# Nanobody design against a Dabb family protein

Target, a Dabb family protein from Oscillospiraceae: MIRHIVFWNLKEEAEGKTKEQNAAVIREGLEALVGKVDGLLMAEVRRNFNPGGMDLCLVSEFESKEALNAYQTNPLHVKVKEFVHKVVTDRAVTDCEL

Starting nanobody, numbered sequentially along the chain: QVQLVETGGGLVQAGGSLRLSCAASGSTSSIFIMGWFRQAPGKEREFVATIYLSSGTTYYADSVKGRFTISRDNGKNMVYLQMHSLKPEDTAIYYCAAYARRAGLSRGATRYWGQGTQVTVSS

All structures and binding effects described here are computed, and none has been tested by experiment.

## Round 1: Y59D

Y59D is predicted to improve binding. In the binder's CDR2, Tyr59 rests against target Lys36. Asp59 keeps that contact and adds a salt bridge, so pairing a carboxylate with the lysine's positive charge probably explains the gain. This variant becomes the current lead.

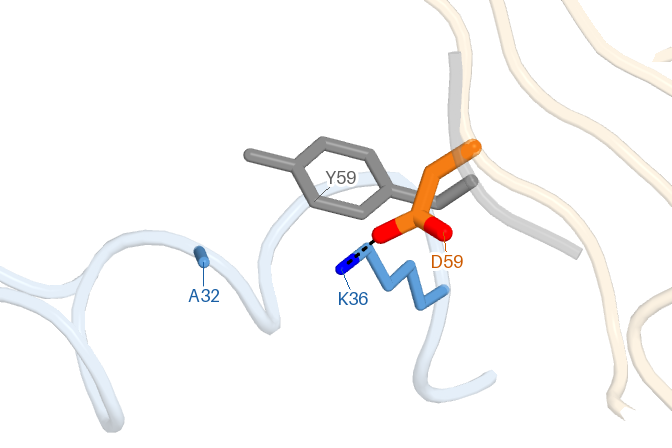
Y59D near target Ala32 and Lys36, with the old side chain gray, the new one orange and target residues blue. Dashes in these pictures mark polar contacts in a single prediction; the text follows the consensus of the predictions, so the two can differ.

## Round 2: Y52T

Y52T leaves predicted binding about the same. The CDR2 residue Tyr52 hydrogen-bonds to the backbone of target Ala32 and Val34, whereas the shorter Thr52 makes no lasting contact. Those bonds apparently add little, perhaps because water can satisfy the same groups. The substitution is not kept.

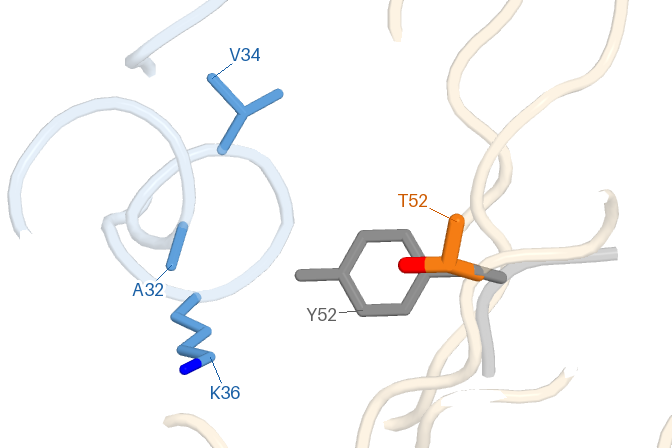
Y52T beside target Ala32, Val34 and Lys36.

## Round 3: Y52F+D59G+Y99R+G108L

Y52F+D59G+Y99R+G108L underperforms the current lead by a wide margin in silico, and no reliable bound structure emerges. In CDR2 it removes the Tyr52 hydroxyl and the charge that pairs with target Lys36. In CDR3 it replaces the Tyr99 ring lying on target Gly35 and adds bulk at Gly108. No single substitution can be assigned the loss.

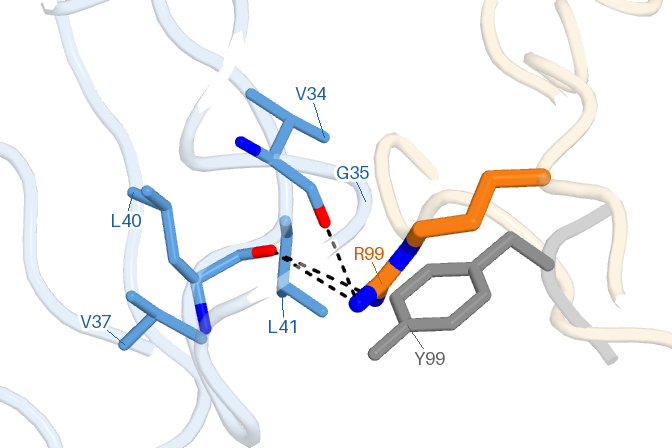
Y99R with target Val34, Gly35, Val37, Leu40 and Leu41.

## Round 4: G108Y

On its own, G108Y is predicted to impair binding severely. Binder Gly108 only grazes target Leu41, Met42 and Glu61, and with tyrosine there the nanobody cannot be placed with confidence. A large ring may not fit, or CDR3 may depend on glycine's backbone freedom. Sparse contact does not necessarily mean spare room.

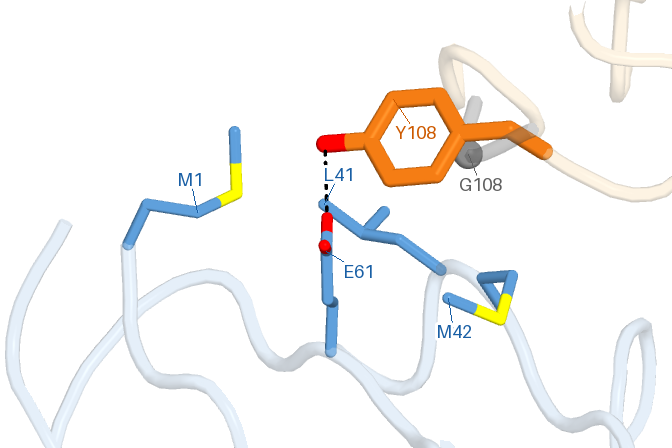
G108Y among target Met1, Leu41, Met42 and Glu61.

## Round 5: R111D

R111D is far inferior to the current lead by the score. Arg111 in CDR3 forms salt bridges with target Asp38 and Glu63, while the variant has no dependable binding mode. Putting an acid beside these acids plausibly hurts in this sequence context, though without a trustworthy structure that remains an inference.

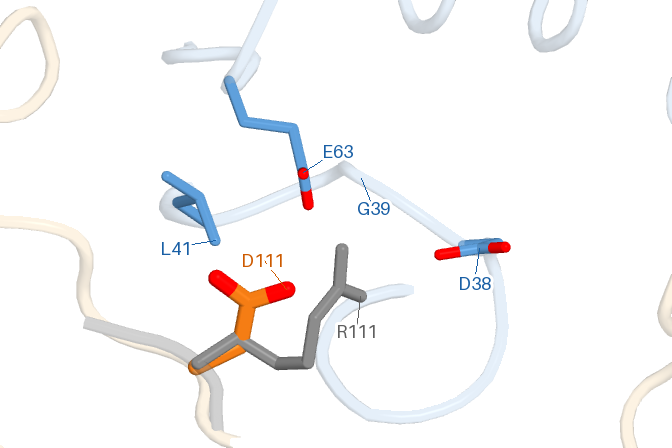
R111D overlaid on the earlier design's pose, near target Asp38, Leu41 and Glu63.

## Round 6: T50S+Y52V+A109W+R111D

T50S+Y52V+A109W+R111D also underperforms heavily in silico, with the complex left uncertain. Besides changing binder Tyr52, it trims Thr50, which touches target Lys36, and enlarges Ala109, whose backbone hydrogen-bonds to that of target Leu41. Because R111D alone already harms this lead, the round says little about the other substitutions.

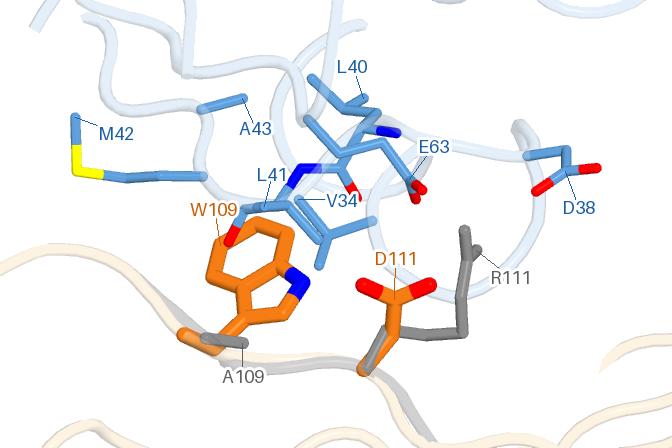
A109W and R111D superimposed on the earlier design's pose, with target Asp38, Leu41, Met42 and Glu63.

## Round 7: R107L

R107L is predicted to impair binding. Arg107 in CDR3 lies against target Glu44 and forms a salt bridge with it, while Leu107 settles against target Met42 instead. In this single substitution, the new hydrophobic contact seems not to repay the lost charge pair.

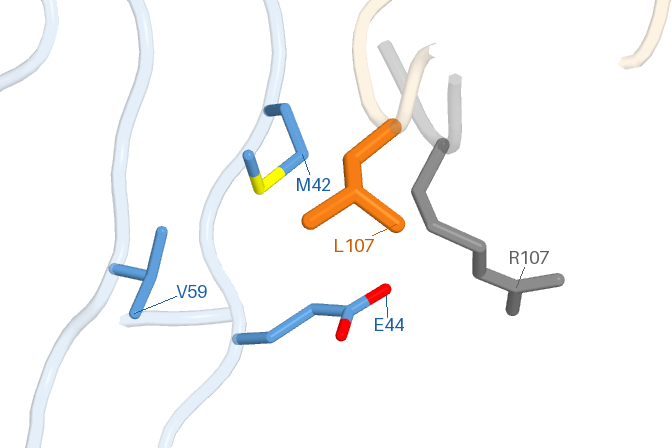
R107L next to target Met42, Glu44 and Val59.

## Round 8: Y99F

By the score, Y99F is far inferior to the current lead. Binder Tyr99 sits on target Gly35, and Phe99 keeps that contact while also reaching target Val34. The contacts do not explain the drop. Since only the hydroxyl is removed, that group appears to matter, even though it has no evident target partner.

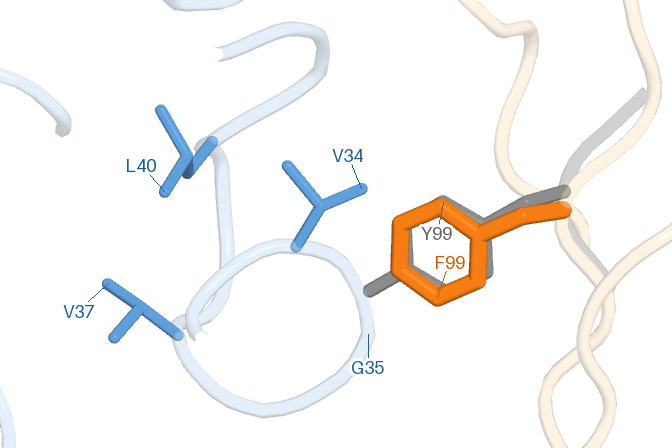
Y99F alongside target Val34, Gly35, Val37 and Leu40.

## Round 9: Y52N+Y99Q+R107H+A109S

Y52N+Y99Q+R107H+A109S is predicted to impair binding greatly, and it yields no convincing complex. The binder gives up the ring over target Gly35 and the arginine paired with target Glu44. Both positions are sensitive in earlier single substitutions, which makes them plausible contributors, but their effects cannot be separated here.

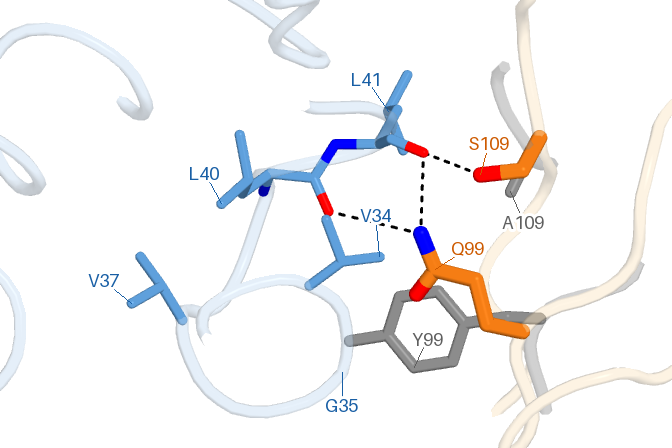
Y99Q and A109S with target Val34, Gly35, Leu40 and Leu41.

## Round 10: I33V

I33V underperforms in silico. Ile33 in CDR1 packs against target Val34 and Gly35, whereas valine, one carbon smaller, only brushes Gly35. Binder Phe32 picks up a contact with target Val34, but apparently does not make up for isoleucine's reach.

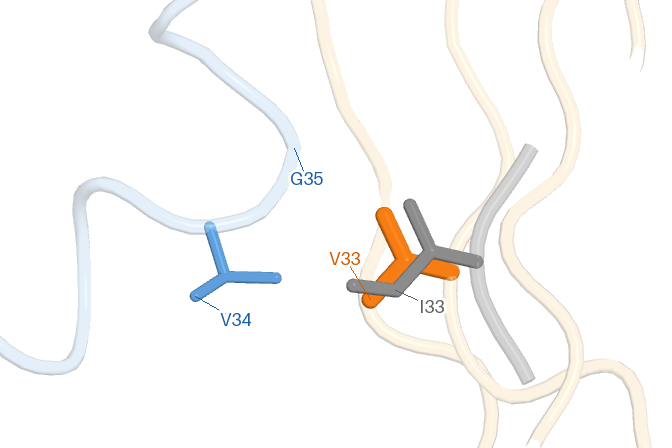
I33V facing target Val34 and Gly35.

## Round 11: I33R+T50I+Y52R+G108D

I33R+T50I+Y52R+G108D is markedly inferior by the score, and its bound orientation is unresolved. Along with the CDR2 changes, it puts a charge where binder Ile33 meets target Val34 and Gly35, and an acid at binder position 108 near target Glu61. Lost packing and repulsion are both possible, but neither is isolated. The current lead still carries only Y59D.

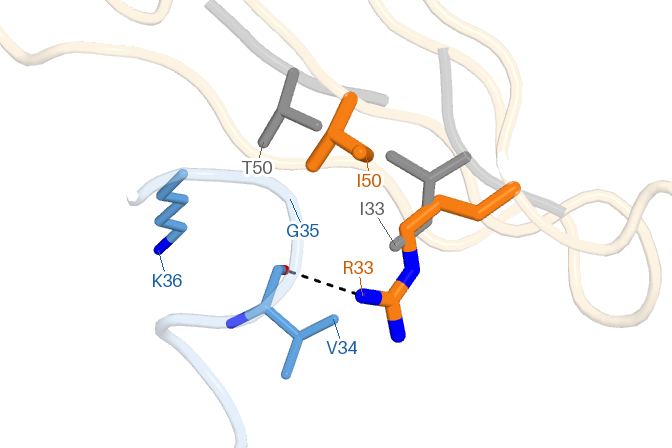
I33R and T50I near target Val34, Gly35 and Lys36.

## Round 12: R111S

R111S outperforms the current lead in silico. The binder's salt bridges to target Asp38 and Glu63 give way to a hydrogen bond from Ser111 to Glu63, and binder Tyr52 loses its bond to the target Val34 backbone.

These contacts alone would not suggest a gain. One possibility is that the cost of desolvating and ordering a long arginine offsets its salt bridges. The current lead is now Y59D+R111S.

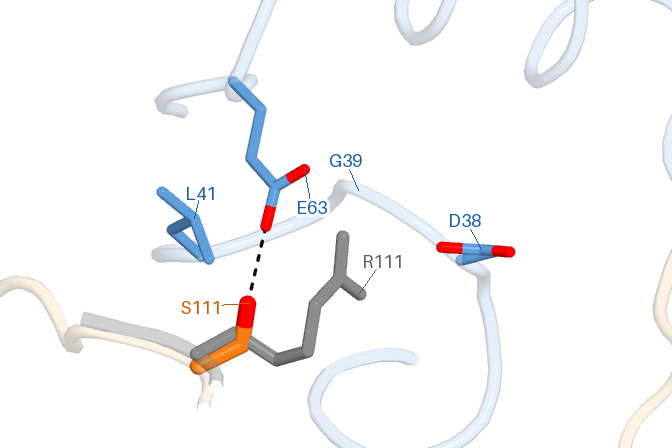
R111S beside target Asp38, Gly39, Leu41 and Glu63.

## Round 13: R102K

R102K is inferior by the score. Arg102 in CDR3 forms a salt bridge with target Glu61, and so does Lys102, so charge pairing does not account for the difference. Arginine's broad guanidinium group may offer better hydrogen-bond geometry. Arg102 stays.

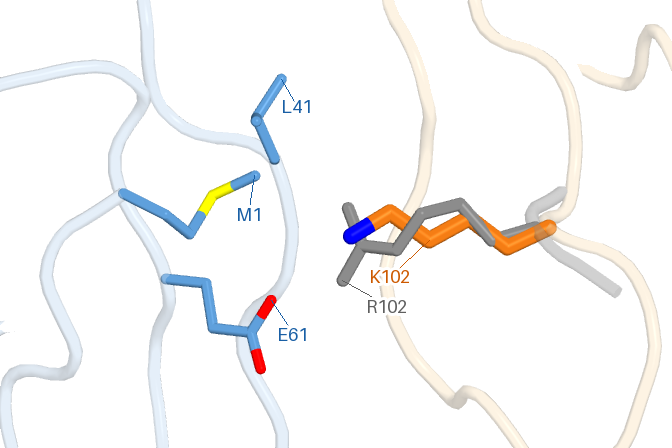
R102K with target Met1, Leu41 and Glu61.

## Round 14: T50N+Y52R+R107P+S111D

T50N+Y52R+R107P+S111D is predicted to improve binding. In CDR2, Thr50's packing against target Lys36 is replaced by a hydrogen bond from Asn50 to the target Gly35 backbone. Arg52 only skims target Glu31, Ala32 and Val34, much as Tyr52 skims the latter two. In CDR3, Pro107 trades the salt bridge with target Glu44 for contact with target Met42. Asp111 loses serine's hydrogen bond and leans on target Leu41, close to the like charges of target Asp38 and Glu63.

The new backbone bond may help, and proline may stiffen the loop in a way Leu107 cannot, but the credit belongs to the set. Asp111, very damaging in round 5, is accommodated here, which suggests that its effect depends on the surrounding residues. All four substitutions join Y59D in the current lead.

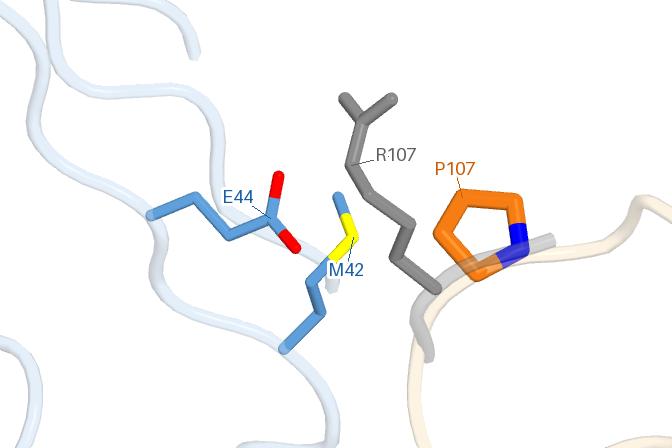
R107P near target Met42 and Glu44.

## Round 15: D59T+G108A+A109K+D111P

In silico, D59T+G108A+A109K+D111P substantially underperforms the current lead. Binder Thr59 still touches target Lys36 but cannot form the salt bridge. Binder Ala108 gains packing with target Met42 and a backbone hydrogen bond to target Glu61. However, binder Lys109 loses the backbone pairing with target Leu41, a residue that Pro111 hardly reaches.

The rest of the interface shifts too. Binder Pro107 moves from target Met42 to Leu98, binder Tyr99 adds contact with target Val34, and binder Arg102 approaches the like charge of target Arg3. Binder Ile33 and Phe47 lose contact with target Gly35 and Leu76, respectively. The losses appear to outweigh the gains, though no one substitution is shown to be responsible.

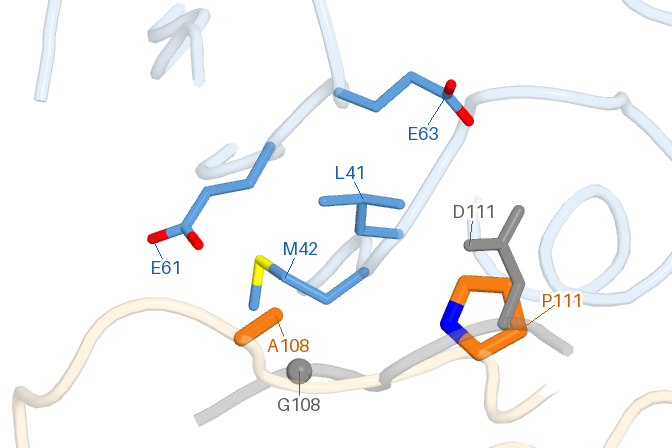
G108A and D111P among target Leu41, Met42, Glu61 and Glu63.

## Round 16: R52K+D59W+R102A+P107E

R52K+D59W+R102A+P107E is predicted to impair binding sharply, leaving no credible bound arrangement. It removes the binder's salt-bridge partners for target Lys36 and Glu61, puts an acid where Pro107 meets target Met42, and alters the lightly engaged Arg52. Losing those charge pairs is a plausible cause, although the combination cannot prove it.

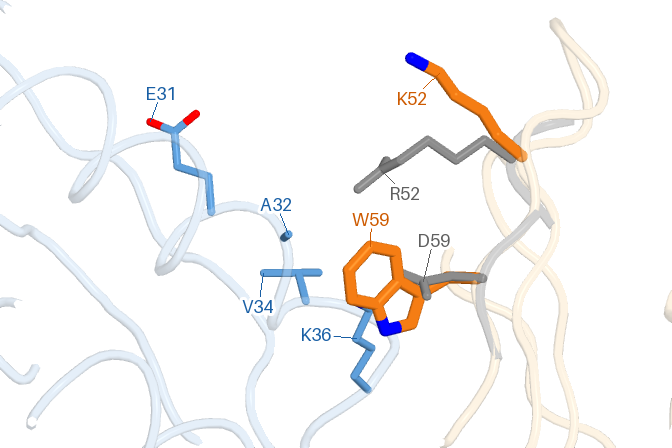
D59W and R52K laid onto the earlier design's pose, with target Glu31, Ala32, Val34 and Lys36.

## Final design: T50N+Y52R+Y59D+R107P+R111D

The lead from round 14 is the best design overall. It is far superior to the starting nanobody by the score, and its interface is modeled with confidence.

Final sequence: QVQLVETGGGLVQAGGSLRLSCAASGSTSSIFIMGWFRQAPGKEREFVANIRLSSGTTDYADSVKGRFTISRDNGKNMVYLQMHSLKPEDTAIYYCAAYARRAGLSPGATDYWGQGTQVTVSS

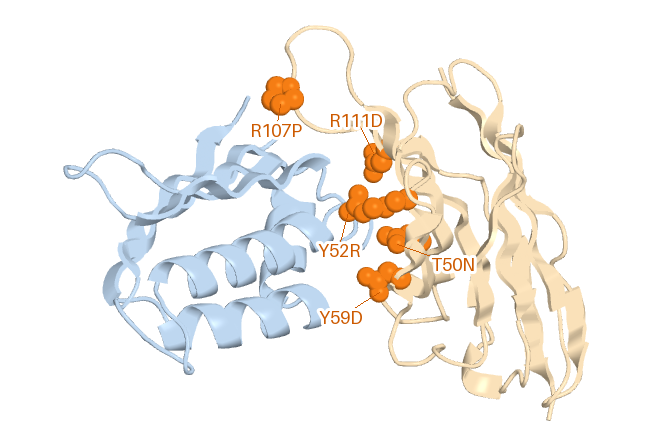
The final complex, with the target pale blue, the binder pale orange and side chains that differ from the start as orange spheres.

## What this target wants from a binder

The predictions favor a binder that covers the target's loop around Gly35, Lys36 and Asp38 and the neighboring strand at Leu41 and Met42. Matched charges appear to anchor it: binder Asp59 with target Lys36, and binder Arg102, in preference to lysine, with target Glu61. The untested framework residues also take part, with Arg45 bridging to target Asp38 and Phe37, Phe47 and Trp113 packing around the same loop.

Over target Gly35, the models prefer isoleucine to valine at binder position 33 and strongly prefer tyrosine to phenylalanine at 99. Along the strand, they favor keeping the small Gly108 and Ala109, with the latter's backbone bond to target Leu41. Binder Asn50, Arg52, Pro107 and Asp111 are supported only as a group, and position 52 seems to contribute little directly.

The predictions argue against a bulky residue at binder position 108, against dropping the charge pairs with target Lys36 and Glu61, and against assuming that conservative substitutions are harmless. At binder position 111, charge alone is a poor guide: serine is favored over arginine as a single change, while aspartate fares well only in combination.